Designing a minibinder against UPF0311 protein ASG30_05040

The target is UPF0311 protein ASG30_05040, from Pseudomonadota.

Target sequence: MIQTRPLFEVRFSVPEIVDVGDTPAGRRRVATVAGGTFEGERLGGEVLGSAGGDWMLARPDGVLVLDVRLQLRTREGELIHMAYRGLRHGPADVMARLAAGEAVDPASYYFRIVPTFETGAPRLQWLHRIIAIGTGRREAGGPIYQIHEVL

Starting binder: MTEEEREVAEAKETLRALLRRRDPLQAQLDFLEALGLAPPGSNNVADALTKTLGEMEKVLKAIAEFIDARETYN

Predicted complex (target, then binder):
């Protein structure tokens, strides 16, 4: 049985979307990250409002493919490059409720990510030696992810 | 309110209205399925519900896409 423990929660805002439009692979949208926070037992701080984005692809089969880069800064001033891909999908009515701004139980849809981390910080080199997974949820302020380390 | 914000607000209300009409139809089809009365071609009501719900799903997706292309997470 795979065991996990919490690594951190991260939340950020995406106030601008560039809608590239329909392509043979699906609809391309690019969202700009405008900042946020992350917090966990071993590290926490802010999501930087620069050099971050989500290169989203809405596939014809109804799956949203996430492709995200975030820059994180710990309260200690350490910089972390966080990169992840993920999938979001669910029943059409559930996804429509989300789009309409209704409260939706996160368990009623699928939102999972696989992140990786890069850092030059001596204290955080262990981030290069773990596998992490996450669950996401959509909220009014932007996406929120619970990130876990695989043990 | 900008014109785009008004269009998004109207799209959200249209989507909510469509969901309110869709939900009882899906519940009716679910009930027929639970009774074994919904195999394709076996029940005119179940066939009609399946077709109607299919069309509504296309509309739900289109409206949700319109909203998602224009709205940040707010």
């Amino acid at each position: 049985m795979i065991q996990t423990r919490p690594l951190f929660e991260v939340r950020f805002s995406v106030p601008e979307i560039v809608d590239v439009g329909d392509t043979p692979a699906g609809r391309r949208r690019v969202a700009t990250v405008a900042g946020g926070t992350f917090e966990g037992e071993r590290l926490g701080g802010e999501v930087l409002g620069s050099a971050g984005g989500d290169w989203m692809l809405a596939r014809p089969d109804g799956v949203l493919v996430l492709d995200v880069r975030l820059q994180l800064r710990t309260r200690e001033g350490e910089l972390i490059h966080m990169a992840y891909r993920g999938l979001r999908h669910g029943p059409a009515d559930v996804m429509a409720r989300l789009a309409a701004g209704e409260a939706v139980d996160p368990a009623s849809y699928y939102f999972r990510i696989v992140p990786t981390f890069e850092t030059g910080a001596p204290r955080l080199q262990w981030l290069h030696r773990i596998i992490a997974i996450g669950t996401g949820r959509r909220e009014a302020g932007g996406p929120i992810y619970q990130i876990h380390e695989v043990l | 309110m900008t014109e785009e914000e008004r269009e998004v607000a109207e799209a959200k209300e249209t989507l909510r209205a469509l969901l309110r009409r869709r939900d009882p139809l899906q519940a009716q089809l679910d009930f027929l399925e639970a009774l074994g009365l919904a195999p394709p071609g076996s029940n005119n009501v179940a066939d009609a519900l399946t077709k109607t719900l299919g069309e509504m799903e296309k509309v739900l997706k289109a409206i949700a896409e319109f909203i998602d292309a224009r709205e940040t997470y707010n």

All structures and outcomes here are computed predictions that only experiments could confirm.

Binder I67, in helix 2, rests against target A99. Can a variant with I to V at position 67 out-bind the parent, the best design so far? No, it is predicted to fall far short. No reliable complex emerges. The lost methyl group may matter in this parent, where little else anchors that stretch of helix.

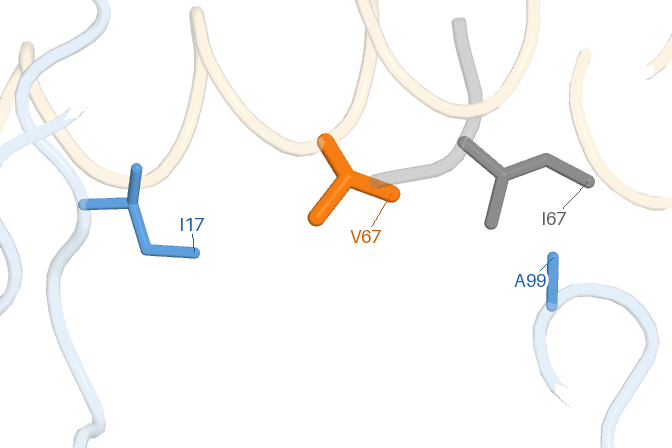
I to V at position 67, overlaid on the parent's pose near target I17 and A99, with the old side chain gray, the new orange and target residues blue. Here and below, any dashes link polar atoms that lie close in one sampled model; only those that persist from model to model count as bonds in the text.

Binder L15, in helix 1, lies against target A96, A99 and A100. Is L to F at position 15 worth making? Probably not; binding is predicted to fall sharply. The variant finds no convincing placement, perhaps because a rigid ring fits poorly against these small helical alanines.

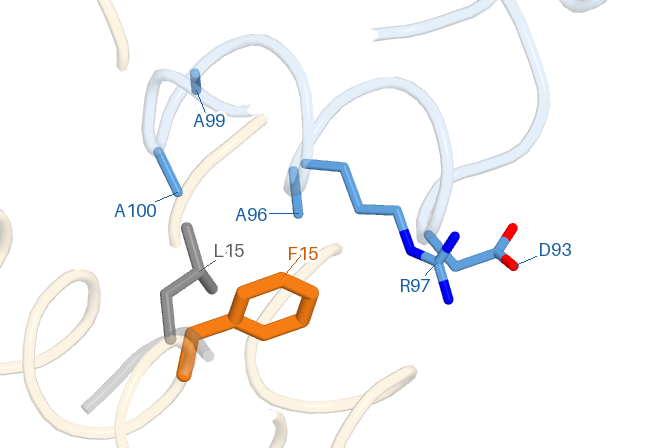
L to F at position 15, with target A96, A99 and A100.

Near L15 and its alanine patch, binder R16 hydrogen-bonds to the backbone of target A100, and binder D23 forms a salt bridge with target R97. Is combining L to Q at position 15, R to K at 16 and D to A at 23 predicted to improve on the parent? No, it is a large step backward. The binding mode becomes uncertain, and the blame cannot be divided among the mutations.

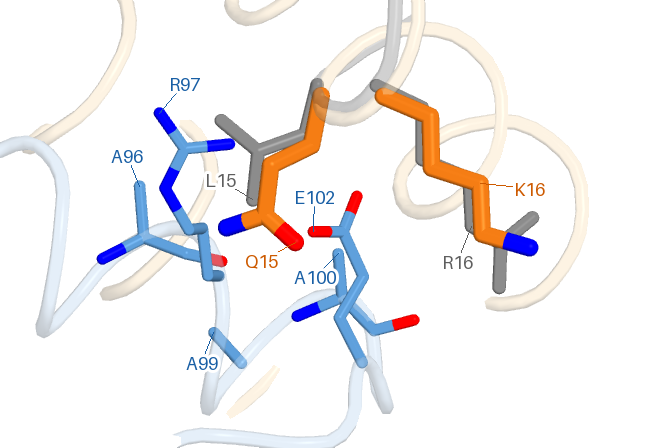
L to Q at position 15 and R to K at 16, overlaid on the parent's pose near target A96, A99 and A100.

The next trial combines L to Q at position 15, R to L at 16 and R to K at 22, where binder R22 pairs with target D93. Does this strengthen, weaken or preserve binding? It weakens it greatly, by this estimate. No dependable pose results. Polar glutamine on the alanine patch is a suspect shared with the previous trial, but neither isolates it.

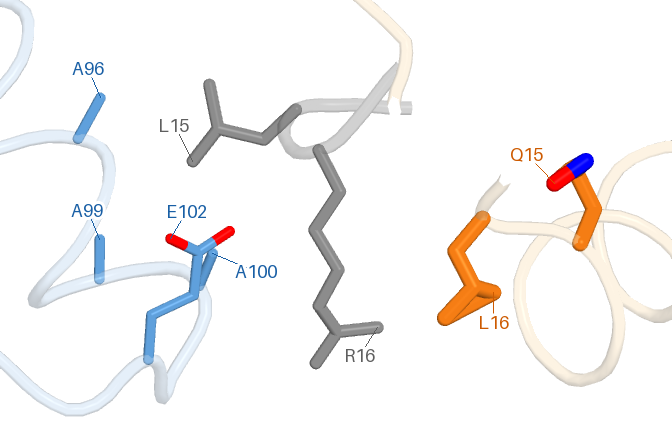
L to Q at position 15 and R to L at 16, overlaid on the parent's pose near target A96, A99 and A100.

Y73, in the binder's tail, touches target V14, R138, G142 and P143. Does Y to F at position 73 send predicted binding up, down or leave it flat? Flat, so the parent stays. Phenylalanine settles against target G141 instead, suggesting that the hydroxyl adds little here.

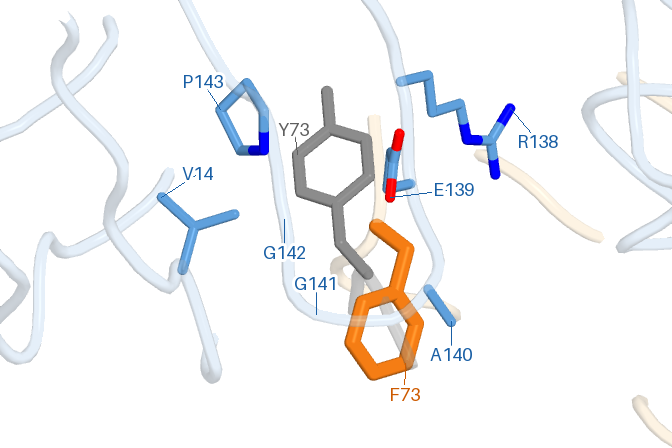
Y to F at position 73, with target V14, R138, G141 and P143.

Binder E57, in helix 2, leans on target A92. With E to D at position 57, is the binder tighter or looser than the parent? Tighter, in the prediction, and it becomes the parent. D57 still meets A92, while binder L60 gains target D93, binder Y73 hydrogen-bonds to target R138, and binder R22 no longer sits near the like charge of target R97. The shorter acid may let the whole binder seat better.

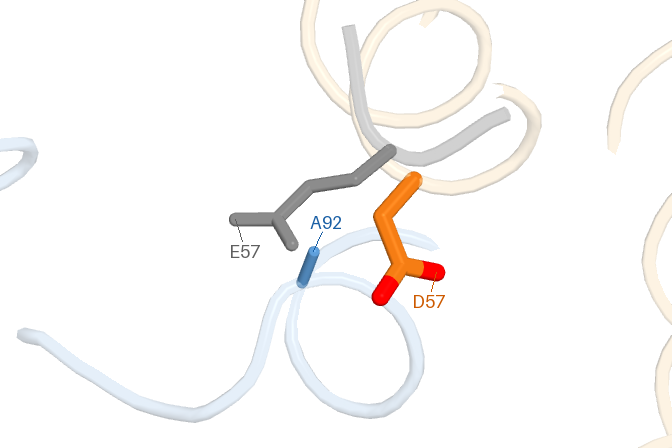
E to D at position 57, with target A92.

Binder I67 still contacts target A99. Can I to W at position 67 out-bind the new parent? No, it is predicted to fall far short. Tryptophan makes no lasting contact, and binder L15 and L60 lose target A96 and D93 respectively. Its bulk probably disturbs how both helices sit.

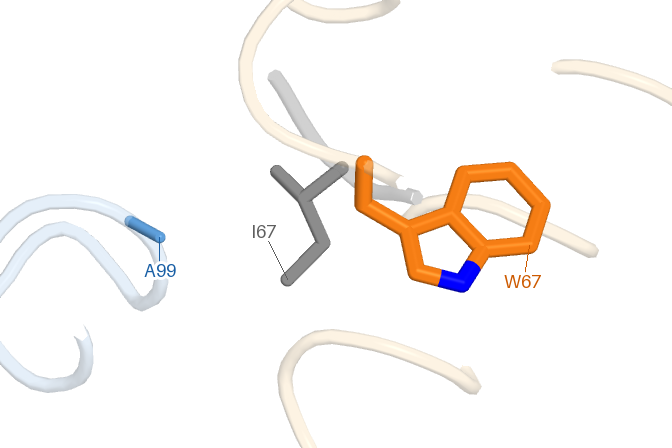
I to W at position 67, with target A99.

Binder L60 touches target D93 and A96, binder E65 grazes target R29, and binder E71 pairs with target R138. Is it worth combining L to I at position 60, E to V at 65 and E to Y at 71? Probably not; predicted binding drops steeply. The complex is left poorly defined. Beta-branched residues may strain helix 2, or the lost charges may matter.

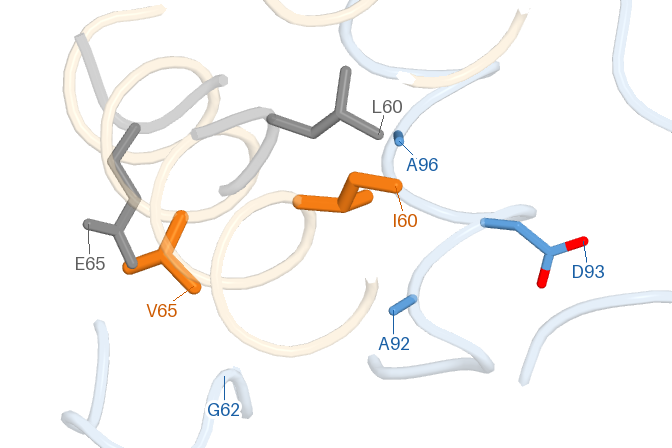
L to I at position 60 and E to V at 65, with target G62, A92, D93 and A96.

Binder L19, in helix 1, nestles among target D93, A96 and R97. Is L to E at position 19 predicted to be an improvement? No, it is a large step backward. No trustworthy pose remains. Although R97 offers an opposite charge, the likely cost is burying an acid beside D93.

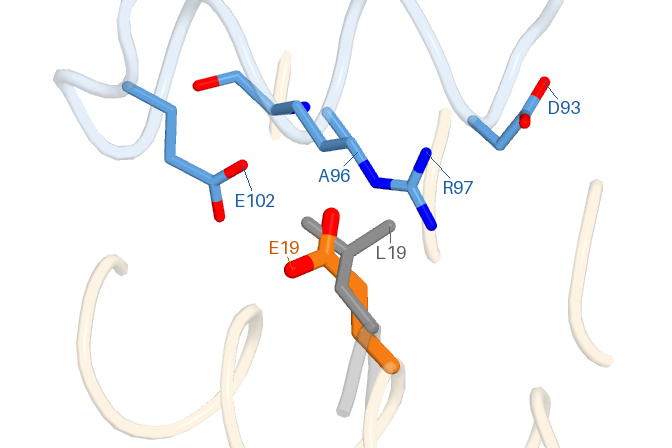
L to E at position 19, with target D93, A96 and R97.

Binder K12 and R16 both engage target A100, while binder E71 bridges to target R138. Do K to G at position 12, R to M at 16 and E to N at 71 together strengthen, weaken or preserve binding? They weaken it greatly, by this estimate. The binder has no settled placement. Glycine may loosen helix 1, and the other mutations give up arginine's hydrogen bond and glutamate's charge; any could contribute.

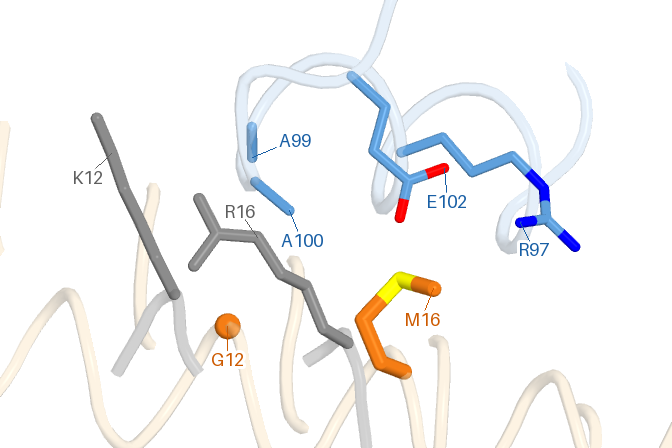
R to M at position 16 and K to G at 12, overlaid on the parent's pose near target R97, A99 and A100.

Binder D68, in helix 2, forms salt bridges with target R88 and R138. Is predicted binding up, down or flat after D to E at position 68? Up, and the mutation is kept. E68 holds those partners and adds target R29, probably because its extra methylene carries the charge farther into the arginine cluster.

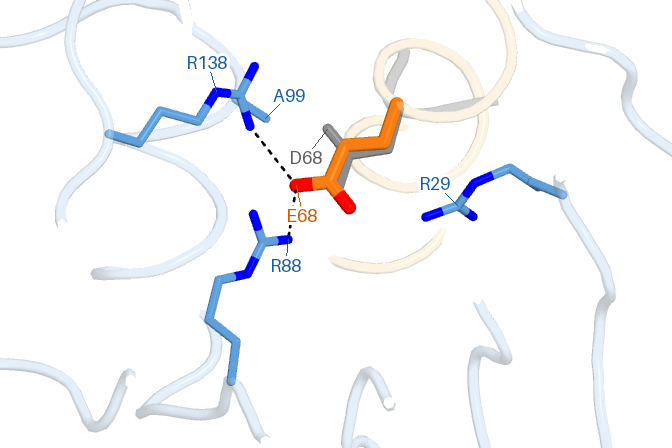
D to E at position 68, with target R29, R88 and R138.

Binder K12 lies against target A100. Does K to Y at position 12 give a tighter or a looser binder? Much looser, as modelled. With no reliable complex, contacts cannot explain the loss, though a broad ring may fit badly where a flexible chain lay.

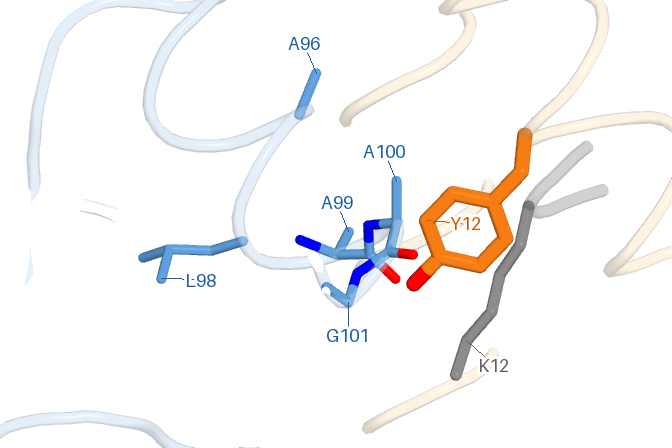
K to Y at position 12, overlaid on the parent's pose near target A99, A100 and G101.

Binder D57 touches target A92. Can D to E at position 57 out-bind the parent, now that it carries E68? No, it is predicted to fall far short. A92 stays in contact, and binder E65 and Y73 gain target R29 and R138 respectively. But binder L60 loses target D93, Y73 loses target G141, and binder R22 again nears target R97. This supports the idea that side-chain length here affects overall seating.

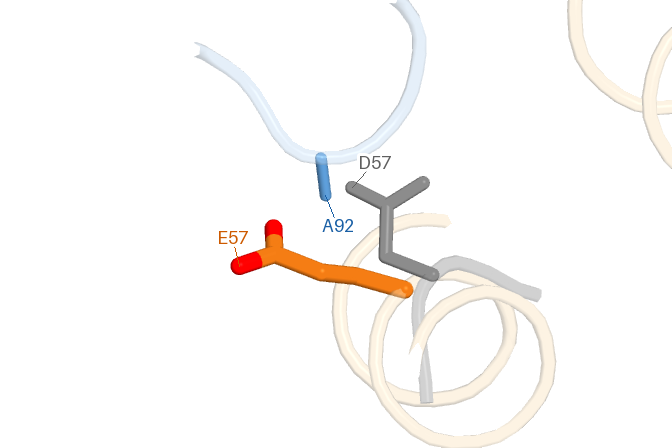
D to E at position 57, with target A92.

Binder K12 meets target A100, binder E71 pairs with target R138, and binder T72 rests on target P15 and E16. Are K to A at position 12, E to I at 71 and T to A at 72 worth making together? Probably not; a large loss of binding is predicted. A12 keeps A100, I71 only brushes target I17 and R138, and A72 shifts to target V14 and I17. Binder Y73 loses target G141 and its backbone hydrogen bond with V14. A dislodged tail is a plausible cause, though no mutation is isolated.

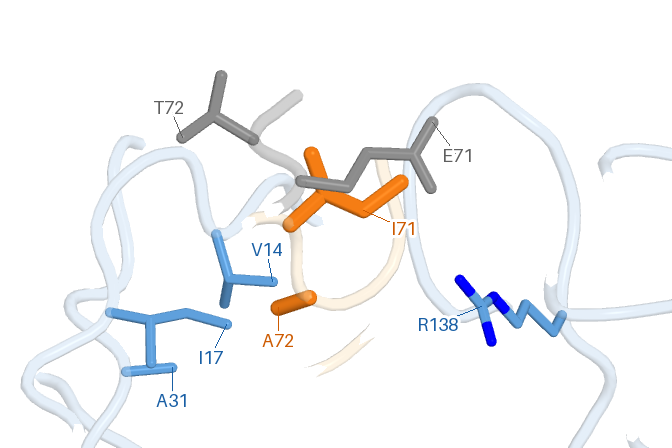
T to A at position 72 and E to I at 71, with the parent overlaid on the new pose near target V14, I17 and R138.

Binder L19 still sits among target D93, A96 and R97. Is L to D at position 19 predicted to improve on the parent? No, it is far worse. As with glutamate, no credible pose appears, suggesting that this spot prefers a nonpolar side chain to an acid of either length.

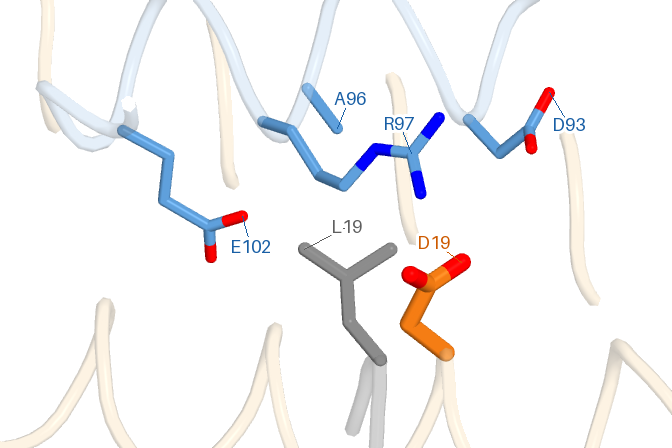
L to D at position 19, with target D93, A96 and R97.

Binder K61 skims target P60 and G62, binder I67 touches target A99, and binder E68 pairs with target R29, R88 and R138. Do K to S at position 61, I to V at 67 and E to W at 68 strengthen, weaken or preserve binding? They strengthen it, by this estimate, and all are kept. S61 grazes target A92, V67 retains A99, and W68 spreads across target R88, L98, A99 and R138. Binder E65 now pairs with R29 and binder Y73 meets R138, while binder L15 and L60 lose target A96 and D93 respectively. Tryptophan can lie against both arginines and nonpolar groups, which may offset the valine that fared badly alone, but the credit belongs to the combination.

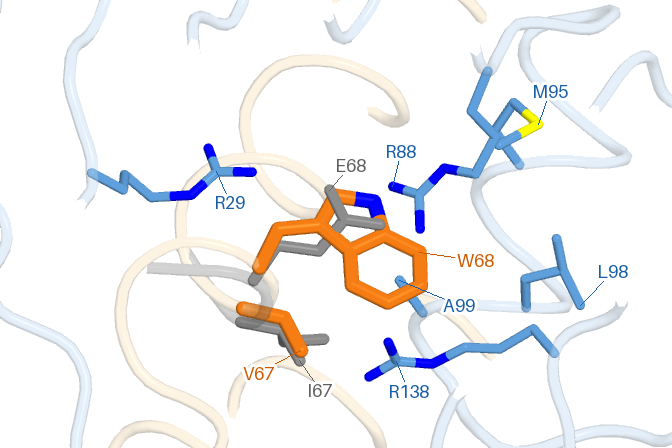
E to W at position 68 and I to V at 67, with target R88, L98, A99 and R138.

This variant is the best overall, carrying D57, S61, V67 and W68, and is predicted to bind far better than the start.

Final binder: MTEEEREVAEAKETLRALLRRRDPLQAQLDFLEALGLAPPGSNNVADALTKTLGEMDKVLSAIAEFVWARETYN

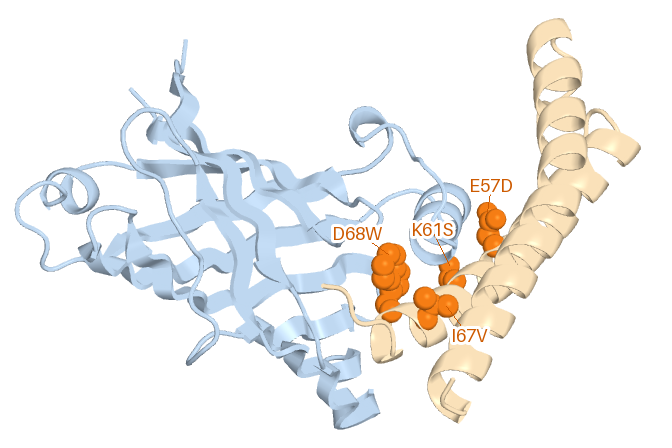
The final complex, with the target pale blue, the binder pale orange and side chains that differ from the start as orange spheres.

The predictions favor a binder that covers the target helix from A92 to A100 with aliphatic side chains: leucines at binder positions 15, 19 and 60, and isoleucine at 67, or valine alongside S61 and W68. Around them, the best design keeps binder K12 and R16 against target A100, and binder R22 and D23 paired with target D93 and R97, although R16, R22 and D23 are never tested singly. Position 57 favors aspartate over glutamate.

Facing the target's arginines, binder position 68 favors glutamate over aspartate, and does best with tryptophan in the final combination, where binder E65 and E71 supply the salt bridges. In the tail, tyrosine and phenylalanine serve about equally at 73. The predictions argue against acids at 19 and against the aromatic rings tried at 12, 15 and 67.